# Reading the interface of a minibinder against a HigA antidote protein

The surface covered by this binder is built from several short helices and adjoining loops, including a proline-rich stretch near the N terminus. It belongs to a HigA family addiction module antidote protein from a Chloroflexota bacterium. All structures and binding effects described here were computed, and none was measured.

Target sequence: MPMKSPPHPGDTVLVLCFEPFDLSITDAATHLKVDETYLAALCEGQDRITADLAVRLEQAFGGTAESWLRLQTAHDLELARSSTCDVERFEPAA

Starting binder, 88 residues: GKEVTLLEFENNILRFEFDGKKPAVLILPEYDPEEENGEVIKFSGPPEVISTDKEIQEKLAKYFEKEEGVYAKSIEELLEIIEKVLNQ

Backbone model:
Amino acid sequence: MPMKSPPHPGDTVLVLCFEPFDLSITDAATHLKVDETYLAALCEGQDRITADLAVRLEQAFGGTAESWLRLQTAHDLELARSSTCDVERFEPAA
Amino acid sequence: GKEVTLLEFENNILRFEFDGKKPAVLILPEYDPEEENGEVIKFSGPPEVISTDKEIQEKLAKYFEKEEGVYAKSIEELLEIIEKVLNQ
């Protein structure tokens, strides 16, 4: 049972863009002209918002492509940071 | 007036619903929930708005462009500000 996990950007796409308009994944993929398998995976949290999708979301639903990508970036960074990384600072040769 | 309802707040992403049917998301830049010494939501820049409702997008984007930095003492106060702006 997840106690605290970041919301996946694909869930935000589903909740903001598809559910309010009763759009199925199939109908959404047709309108956005994207691969249905990709879009289904995205909405299940198994893929990411690409720049291409972000532009299409802006065109179809409003907002900005940049905001969609920033949402994805925030998610990616949260996951990367919680997966402890032990890398030393690079020190260039003198 | 019309109400704003919190749907979800995690990881600098605030999801809410306006008027019971108009969902939206704010991306809160560099919000640090660990800064709870009585203060508050800190922003490194204006929150970004994602909404399919053009009026919500425009009103909130305009409001946040005018305001520099932190606008609220809590998420609850932020939601009250959003509600006020959207009901102008």
């Amino acid at each position: 049972m997840p106690m605290k996990s970041p919301p996946h950007p694909g869930d935000t796409v589903l909740v903001l863009c598809f559910e309010p308009f009763d759009l199925s994944i199939t109908d959404a993929a047709t309108h956005l002209k994207v691969d249905e398998t990709y879009l289904a995976a995205l909405c299940e949290g198994q893929d990411r918002i690409t720049a291409d999708l972000a532009v299409r979301l802006e065109q179809a639903f409003g907002g900005t492509a940049e905001s969609w990508l920033r949402l994805q970036t925030a998610h990616d960074l949260e996951l990367a940071r919680s997966s402890t990384c032990d890398v030393e600072r690079f020190e260039p040769a003198a | 007036g019309k109400e704003v309802t919190l749907l979800e707040f995690e990881n600098n992403i605030l999801r809410f619903e306006f008027d019971g049917k108009k969902p939206a998301v704010l991306i809160l830049p560099e919000y640090d929930p660990e800064e709870e010494n009585g203060e508050v939501i800190k922003f490194s820049g204006p929150p970004e708005v994602i909404s399919t409702d053009k009026e919500i997008q425009e009103k909130l984007a305009k409001y946040f462009e005018k305001e520099e930095g932190v606008y609220a003492k809590s998420i609850e106060e932020l939601l009250e500000i959003i509600e006020k702006v959207l009901n102008q």

The starting design had no reliable placement on the target. Each trial applied substitutions to the running best, which was replaced only when a variant improved on it.

## Trial 1: Val25 to Trp and Ser51 to Trp

With tryptophans at binder positions 25, in the third strand, and 51, in a loop, the model rated binding less likely. Neither version docked convincingly, so no contacts could explain the decline.

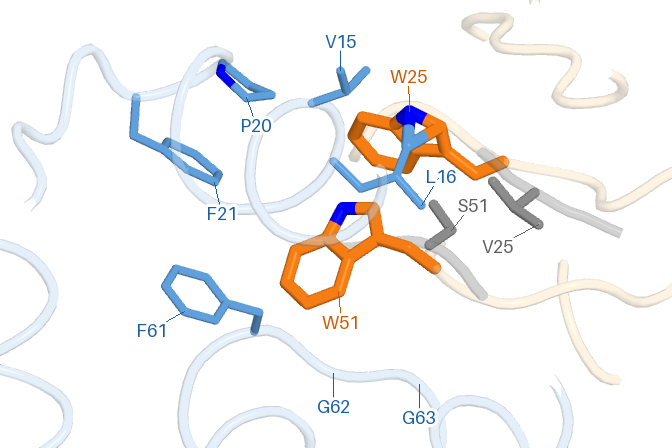
Val25 to Trp and Ser51 to Trp near target Leu16, Phe21 and Phe61, with old side chains gray, new ones orange and target residues blue. In every panel, a dashed line is a polar contact in that particular model; the text counts only contacts that most of the models share.

## Trial 2: Arg15 to Ser

Serine in place of the second strand's Arg15 left the predicted chance of binding about the same. With the binder still unplaced, this said little about the arginine's value.

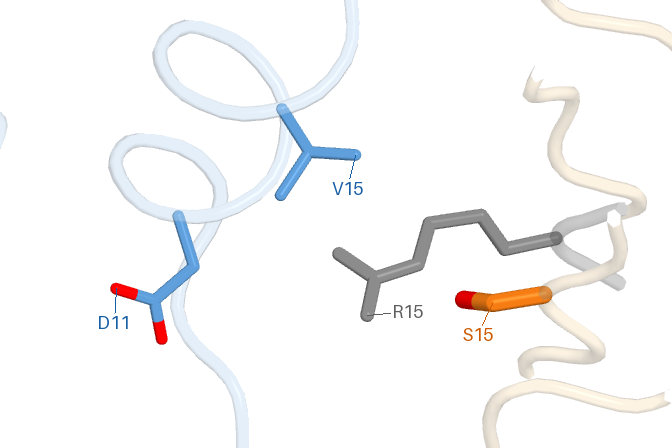
Arg15 to Ser, with target Asp11 and Val15.

## Trial 3: Asn11 to Gln

Lengthening the loop residue Asn11 to Gln made no real difference to predicted binding. The binder's position remained uncertain, and the starting design was retained.

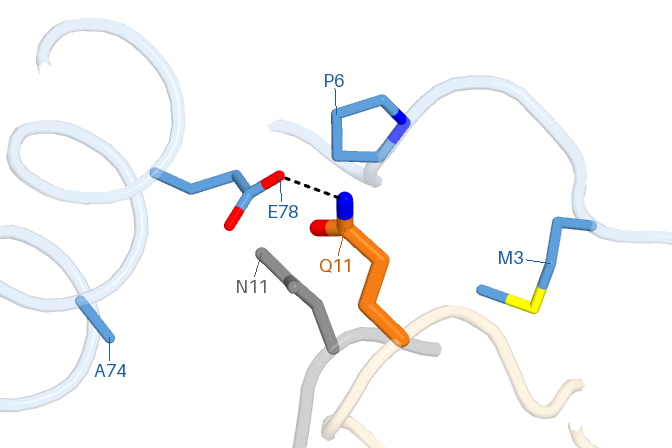
Asn11 to Gln, with target Met3, Pro6 and Glu78.

## Trial 4: Ile13 to Tyr

Changing Ile13 to Tyr in the second strand made the design far more likely to bind, by the model. A defined complex emerged, with the tyrosine lying against target Pro6 and Pro7 and hydrogen-bonding to Thr12. Aromatic rings stack well against proline, and the hydroxyl probably helped fix the orientation. This became the running best.

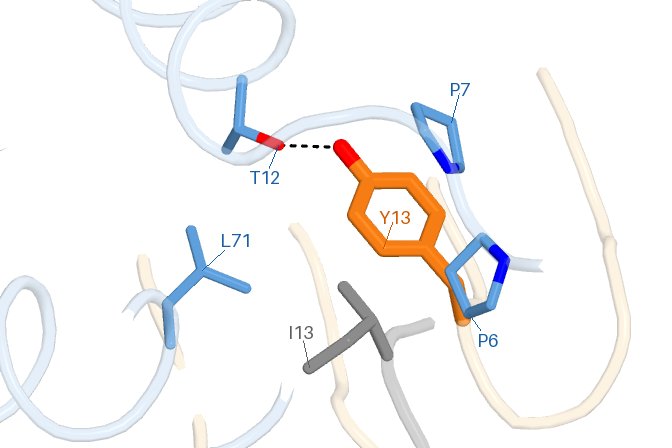
Ile13 to Tyr, with target Pro6, Pro7, Thr12 and Leu71.

## Trial 5: Ser51 to Phe

Phe at loop position 51 left the binder far less likely to bind in the prediction. The serine had only grazed target Gly63, yet replacing it cost the design its reliable placement. Perhaps the loop could not accommodate a large ring.

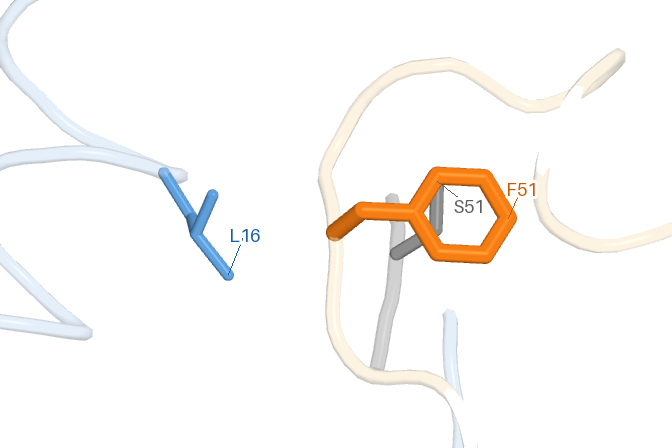
Ser51 to Phe, with target Leu16.

## Trial 6: Arg15 to Phe and Gln57 to Tyr

The model judged binding less likely with Phe15 in the second strand and Tyr57 in the first helix. Phe15 kept the arginine's contact with target Val15, while Tyr57 brushed only Ser67, where glutamine had also skimmed Gly63 and Thr64.

The binder shifted, losing Tyr13's hydrogen bond and Asn11's contact with target Pro6. Those losses may have outweighed the removal of its Glu8 from the like-charged target Asp11. Neither substitution could be singled out.

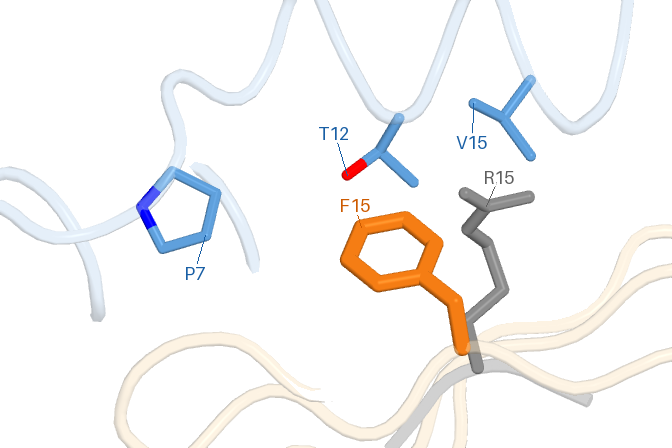
Arg15 to Phe, with target Pro7, Thr12 and Val15.

## Trial 7: Arg15 to Gln and Ile27 to Val

Pairing Gln15 with Val27, in the third strand, lowered the computed likelihood of binding. The binder sat differently: residue 15 moved from target Val15 to Pro20, and residue 27 exchanged packing against Leu71 for a glancing touch on Leu16. Both side chains were shorter and may have supported the earlier arrangement less well.

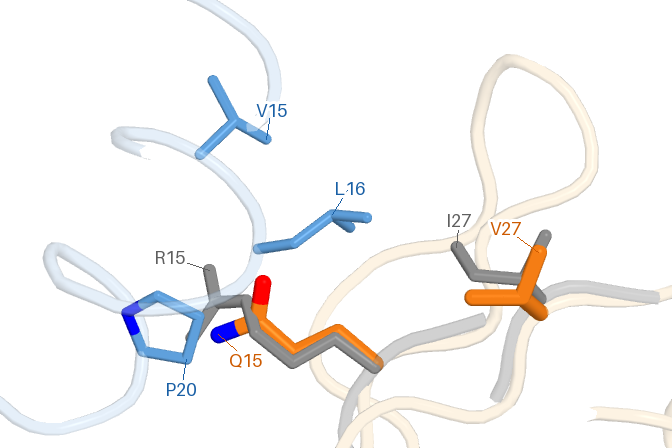
Arg15 to Gln and Ile27 to Val, with the old binder laid onto the new pose beside target Val15, Leu16 and Pro20.

## Trial 8: Tyr13 to Leu

With Tyr13 changed to Leu, binding was predicted to be far less likely. The defined complex disappeared. Like the original isoleucine, leucine offered neither a flat ring for the target's prolines nor a hydroxyl for Thr12, suggesting that hydrophobicity alone was insufficient.

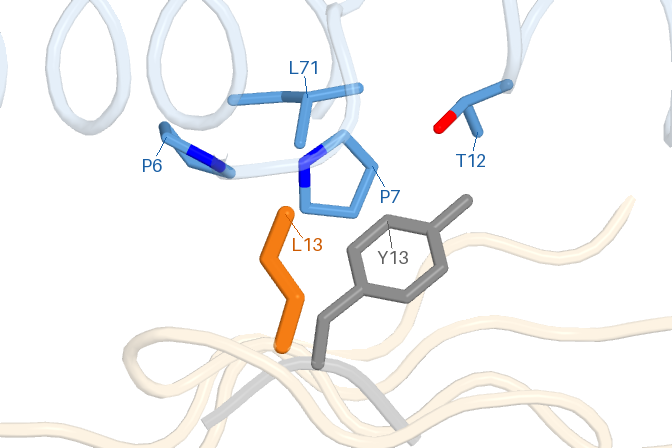
Tyr13 to Leu, with target Pro6, Pro7 and Thr12.

## Trial 9: Tyr13 to Trp

Trp at position 13 also made binding far less likely, by the model, and no dependable placement survived. An aromatic ring was apparently not enough. The indole is broader than tyrosine and carries its hydrogen-bond donor elsewhere, so it may have fitted poorly between the target's prolines and Thr12.

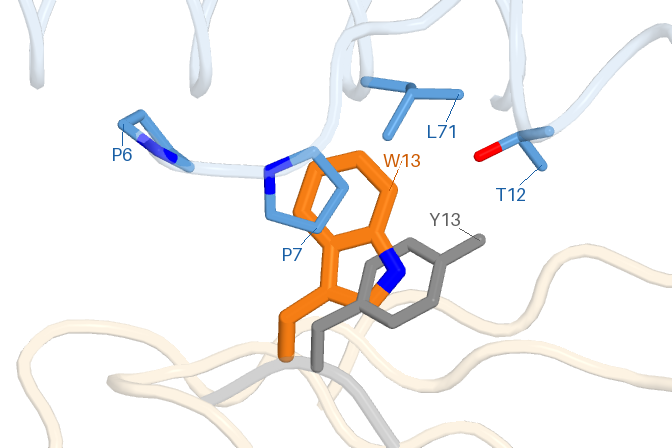
Tyr13 to Trp, with target Pro6, Pro7 and Thr12.

## Trial 10: Glu10 to Arg and Arg15 to Asn

Arg10 in the first strand, combined with Asn15, gave a design the model found less likely to bind. Arg10 lay against target Pro7, whereas glutamate had brushed Met3 and Pro6. Asn15 lost target Val15 and found no lasting partner.

Binder Tyr13 gained Leu71, and Glu8 no longer sat near target Asp11. However, Tyr13's hydrogen bond and binder Val25's contact with Leu16 both disappeared, plausibly the greater cost.

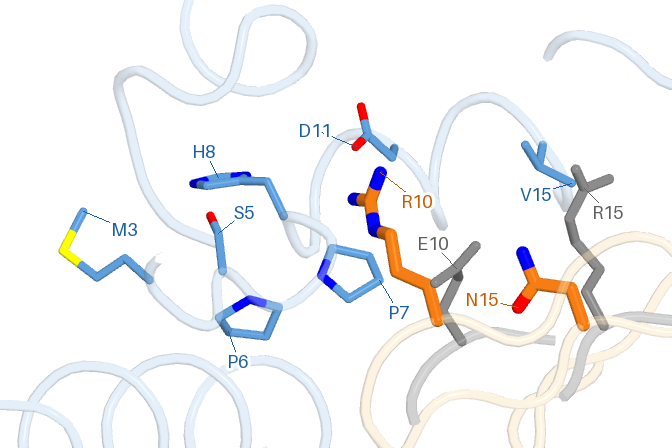
Glu10 to Arg and Arg15 to Asn, with target Pro6, Pro7, Asp11 and Val15.

## Trial 11: Glu8 to Val

Replacing the first strand's Glu8 with Val raised the modelled likelihood of binding. The glutamate had stood close to target Asp11, and valine removed that presumably repulsive pairing while settling against Pro7. Binder Glu10 also gained packing against Ser5 and Pro6, and Tyr13 reached Leu71. The substitution joined Tyr13 in the running best.

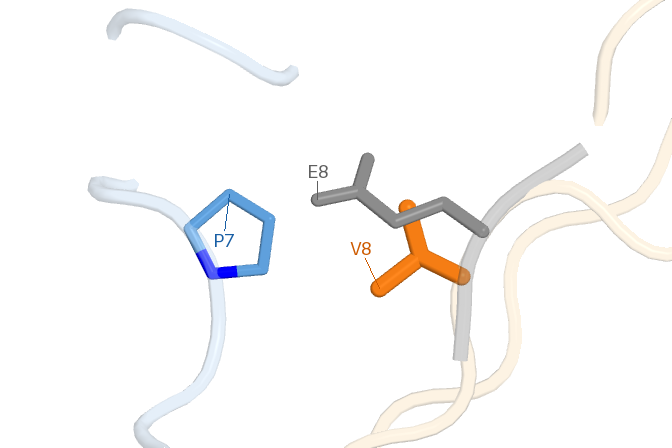
Glu8 to Val, with target Pro7.

## Trial 12: Glu10 to Gln and Pro46 to Lys

Gln10 together with Lys46, in a loop, made the binder more likely to bind, by the model, and both were carried forward. The contacts did not explain the gain. Glu10 had rested against target Lys4, Ser5 and Pro6, while Gln10 only skimmed those and Pro7. Neither residue at position 46 touched the target consistently. The pair made the binder less negative, but neither change was tested alone.

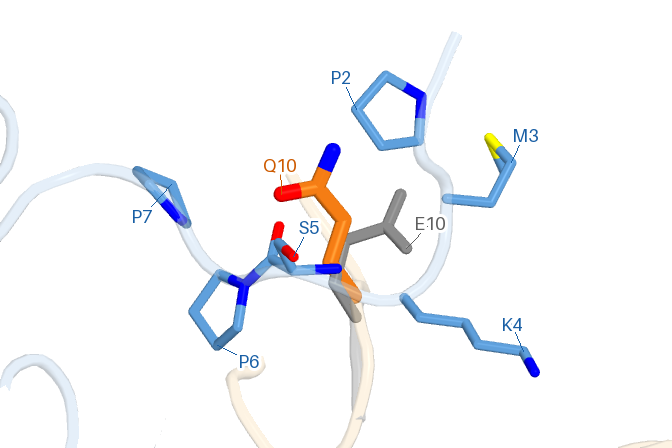
Glu10 to Gln, with target Lys4, Ser5, Pro6 and Pro7.

## Trial 13: Val8 to Arg and Tyr13 to Ile

Predicted binding became far less likely with Arg at position 8 and Ile restored at 13. The binder no longer docked reliably, having given up valine against target Pro7 and tyrosine against Pro6, Pro7, Thr12 and Leu71. Given trial 4, losing tyrosine could have sufficed, so the arginine's effect remained unknown.

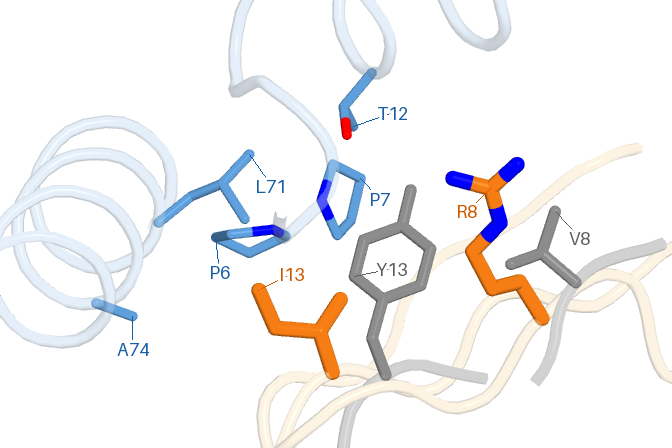
Val8 to Arg and Tyr13 to Ile, with target Pro6, Pro7, Thr12 and Leu71.

## Trial 14: Asn11 to Leu

By the model, Leu at loop position 11 was less likely to bind than Asn. Both met target Pro6, and the variant even added contacts from binder Ile27 to Leu71 and Ile50 to Ser67. The contacts therefore offered no explanation, though asparagine often suits tight turns and may have shaped this loop better.

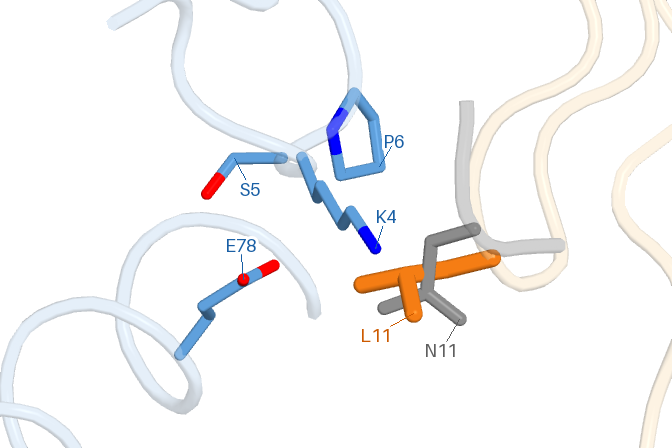
Asn11 to Leu, with target Ser5, Pro6 and Glu78.

## Trial 15: Glu48 to Arg

Switching Glu48 to Arg in the fifth strand sharply reduced the predicted chance of binding. Glutamate had nestled against target Ser67, hydrogen-bonded to it and formed a salt bridge with Arg70. After the charge reversal the placement became uncertain, probably because attraction to Arg70 had turned into repulsion.

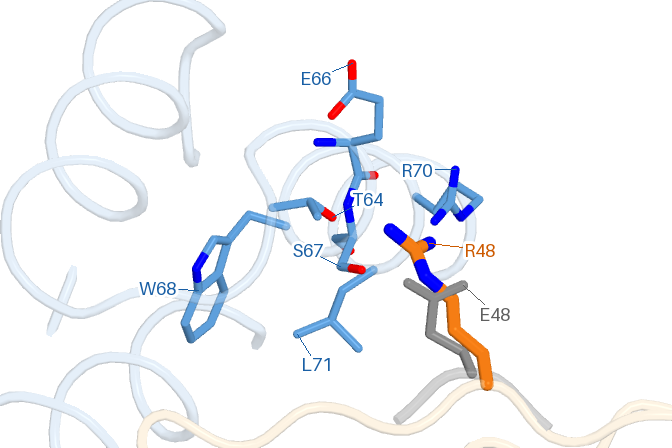
Arg48 from the Glu48 to Arg variant, laid onto the earlier design's pose beside target Ser67 and Arg70.

## Trial 16: Arg15 to Gln

On its own, Arg15 to Gln made binding far less likely in the model. In this running best, the arginine formed a salt bridge with target Asp11 and lay along Val15. Neutral, shorter glutamine lost the bridge and only grazed the valine, and a new contact from binder Ile27 to Leu71 did not compensate. The indifference seen in trial 2 probably reflected the lack of a settled interface then.

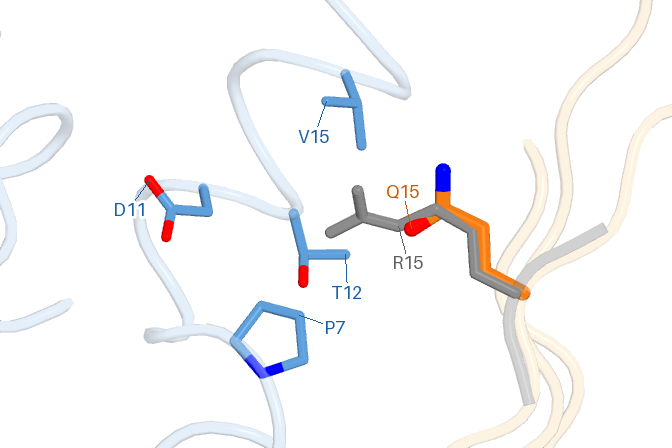
Arg15 to Gln, with target Asp11 and Val15.

## Trial 17: Thr52 to Phe

The design with Phe at loop position 52 was computed to be far less likely to bind. Threonine had fitted against target Cys17 and Phe61. The ring kept Phe61 and reached Leu16 and Phe21, but lost Cys17. Although the new neighbors were hydrophobic, the bulk may have kept the loop from seating properly.

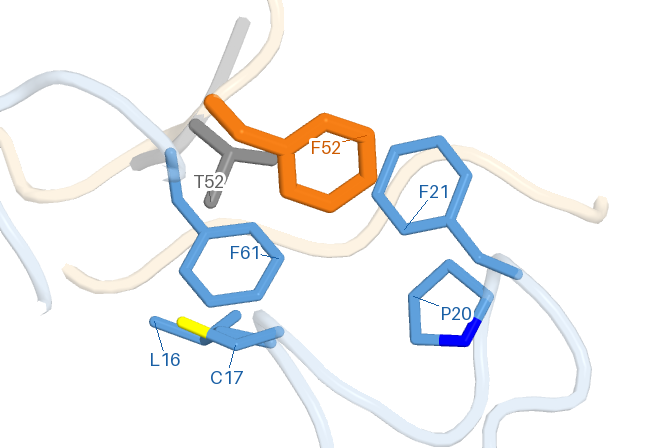
Thr52 to Phe, with target Leu16, Cys17, Phe21 and Phe61.

## Trial 18: Asn11 to Gln and Ser51 to Pro

Two loop substitutions, Gln11 and Pro51, left the design far less likely to bind, by the model. Gln11 added target Met3 to the existing Pro6 contact, and Pro51 pressed against Gly63 and Trp68, where serine had merely brushed Gly63. These gains did not explain the decline. Proline may have strained its loop, but either substitution could have been responsible.

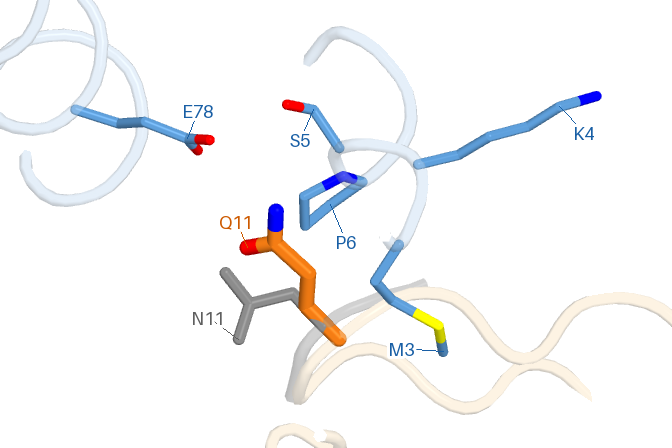
Asn11 to Gln, with target Met3, Pro6 and Glu78.

## The final design and what the target wants

The best design overall came from trial 12 and carried Glu8 to Val, Glu10 to Gln, Ile13 to Tyr and Pro46 to Lys. It had a confidently modelled interface and was predicted to be far more likely to bind than the start.

Final binder sequence: GKEVTLLVFQNNYLRFEFDGKKPAVLILPEYDPEEENGEVIKFSGKPEVISTDKEIQEKLAKYFEKEEGVYAKSIEELLEIIEKVLNQ

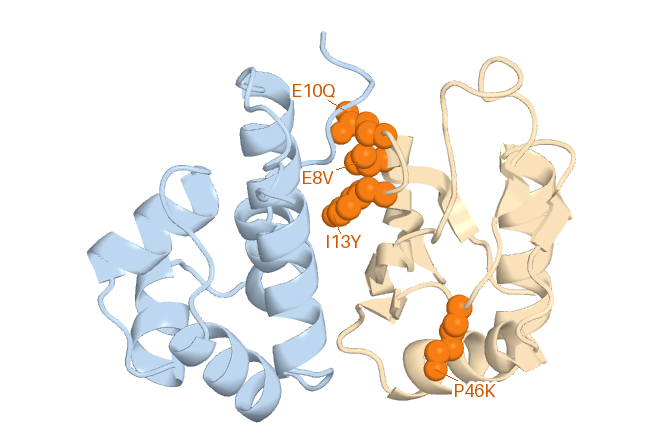
The whole final complex, with the target pale blue, the binder pale orange and the side chains that differ from the start as orange spheres.

The predictions favor tyrosine at binder position 13, against target Pro6, Pro7 and Leu71 and hydrogen-bonded to Thr12. Ile, Leu and Trp could not stand in for it. They also favor complementary charges: binder Arg15 opposite Asp11, and Glu48 opposite Arg70 and Ser67. At position 8, a small nonpolar residue against Pro7 is preferred to an acid near Asp11.

The rest of the modelled interface uses modest side chains. Binder Pro23, Val25 and Ile50 surround target Leu16, with Pro23 also meeting Pro20 and Ile50 reaching Trp68 and Leu71. Binder Thr52 covers Cys17 and Phe61, and Asn11 rests on Pro6.

The predictions argue against neutralizing Arg15, reversing the charge at 48, putting leucine at 11 or placing bulky rings at 51 and 52. Several variants gained contacts yet fared worse, so matching shape and charge appears to matter more here than simply touching more of the target.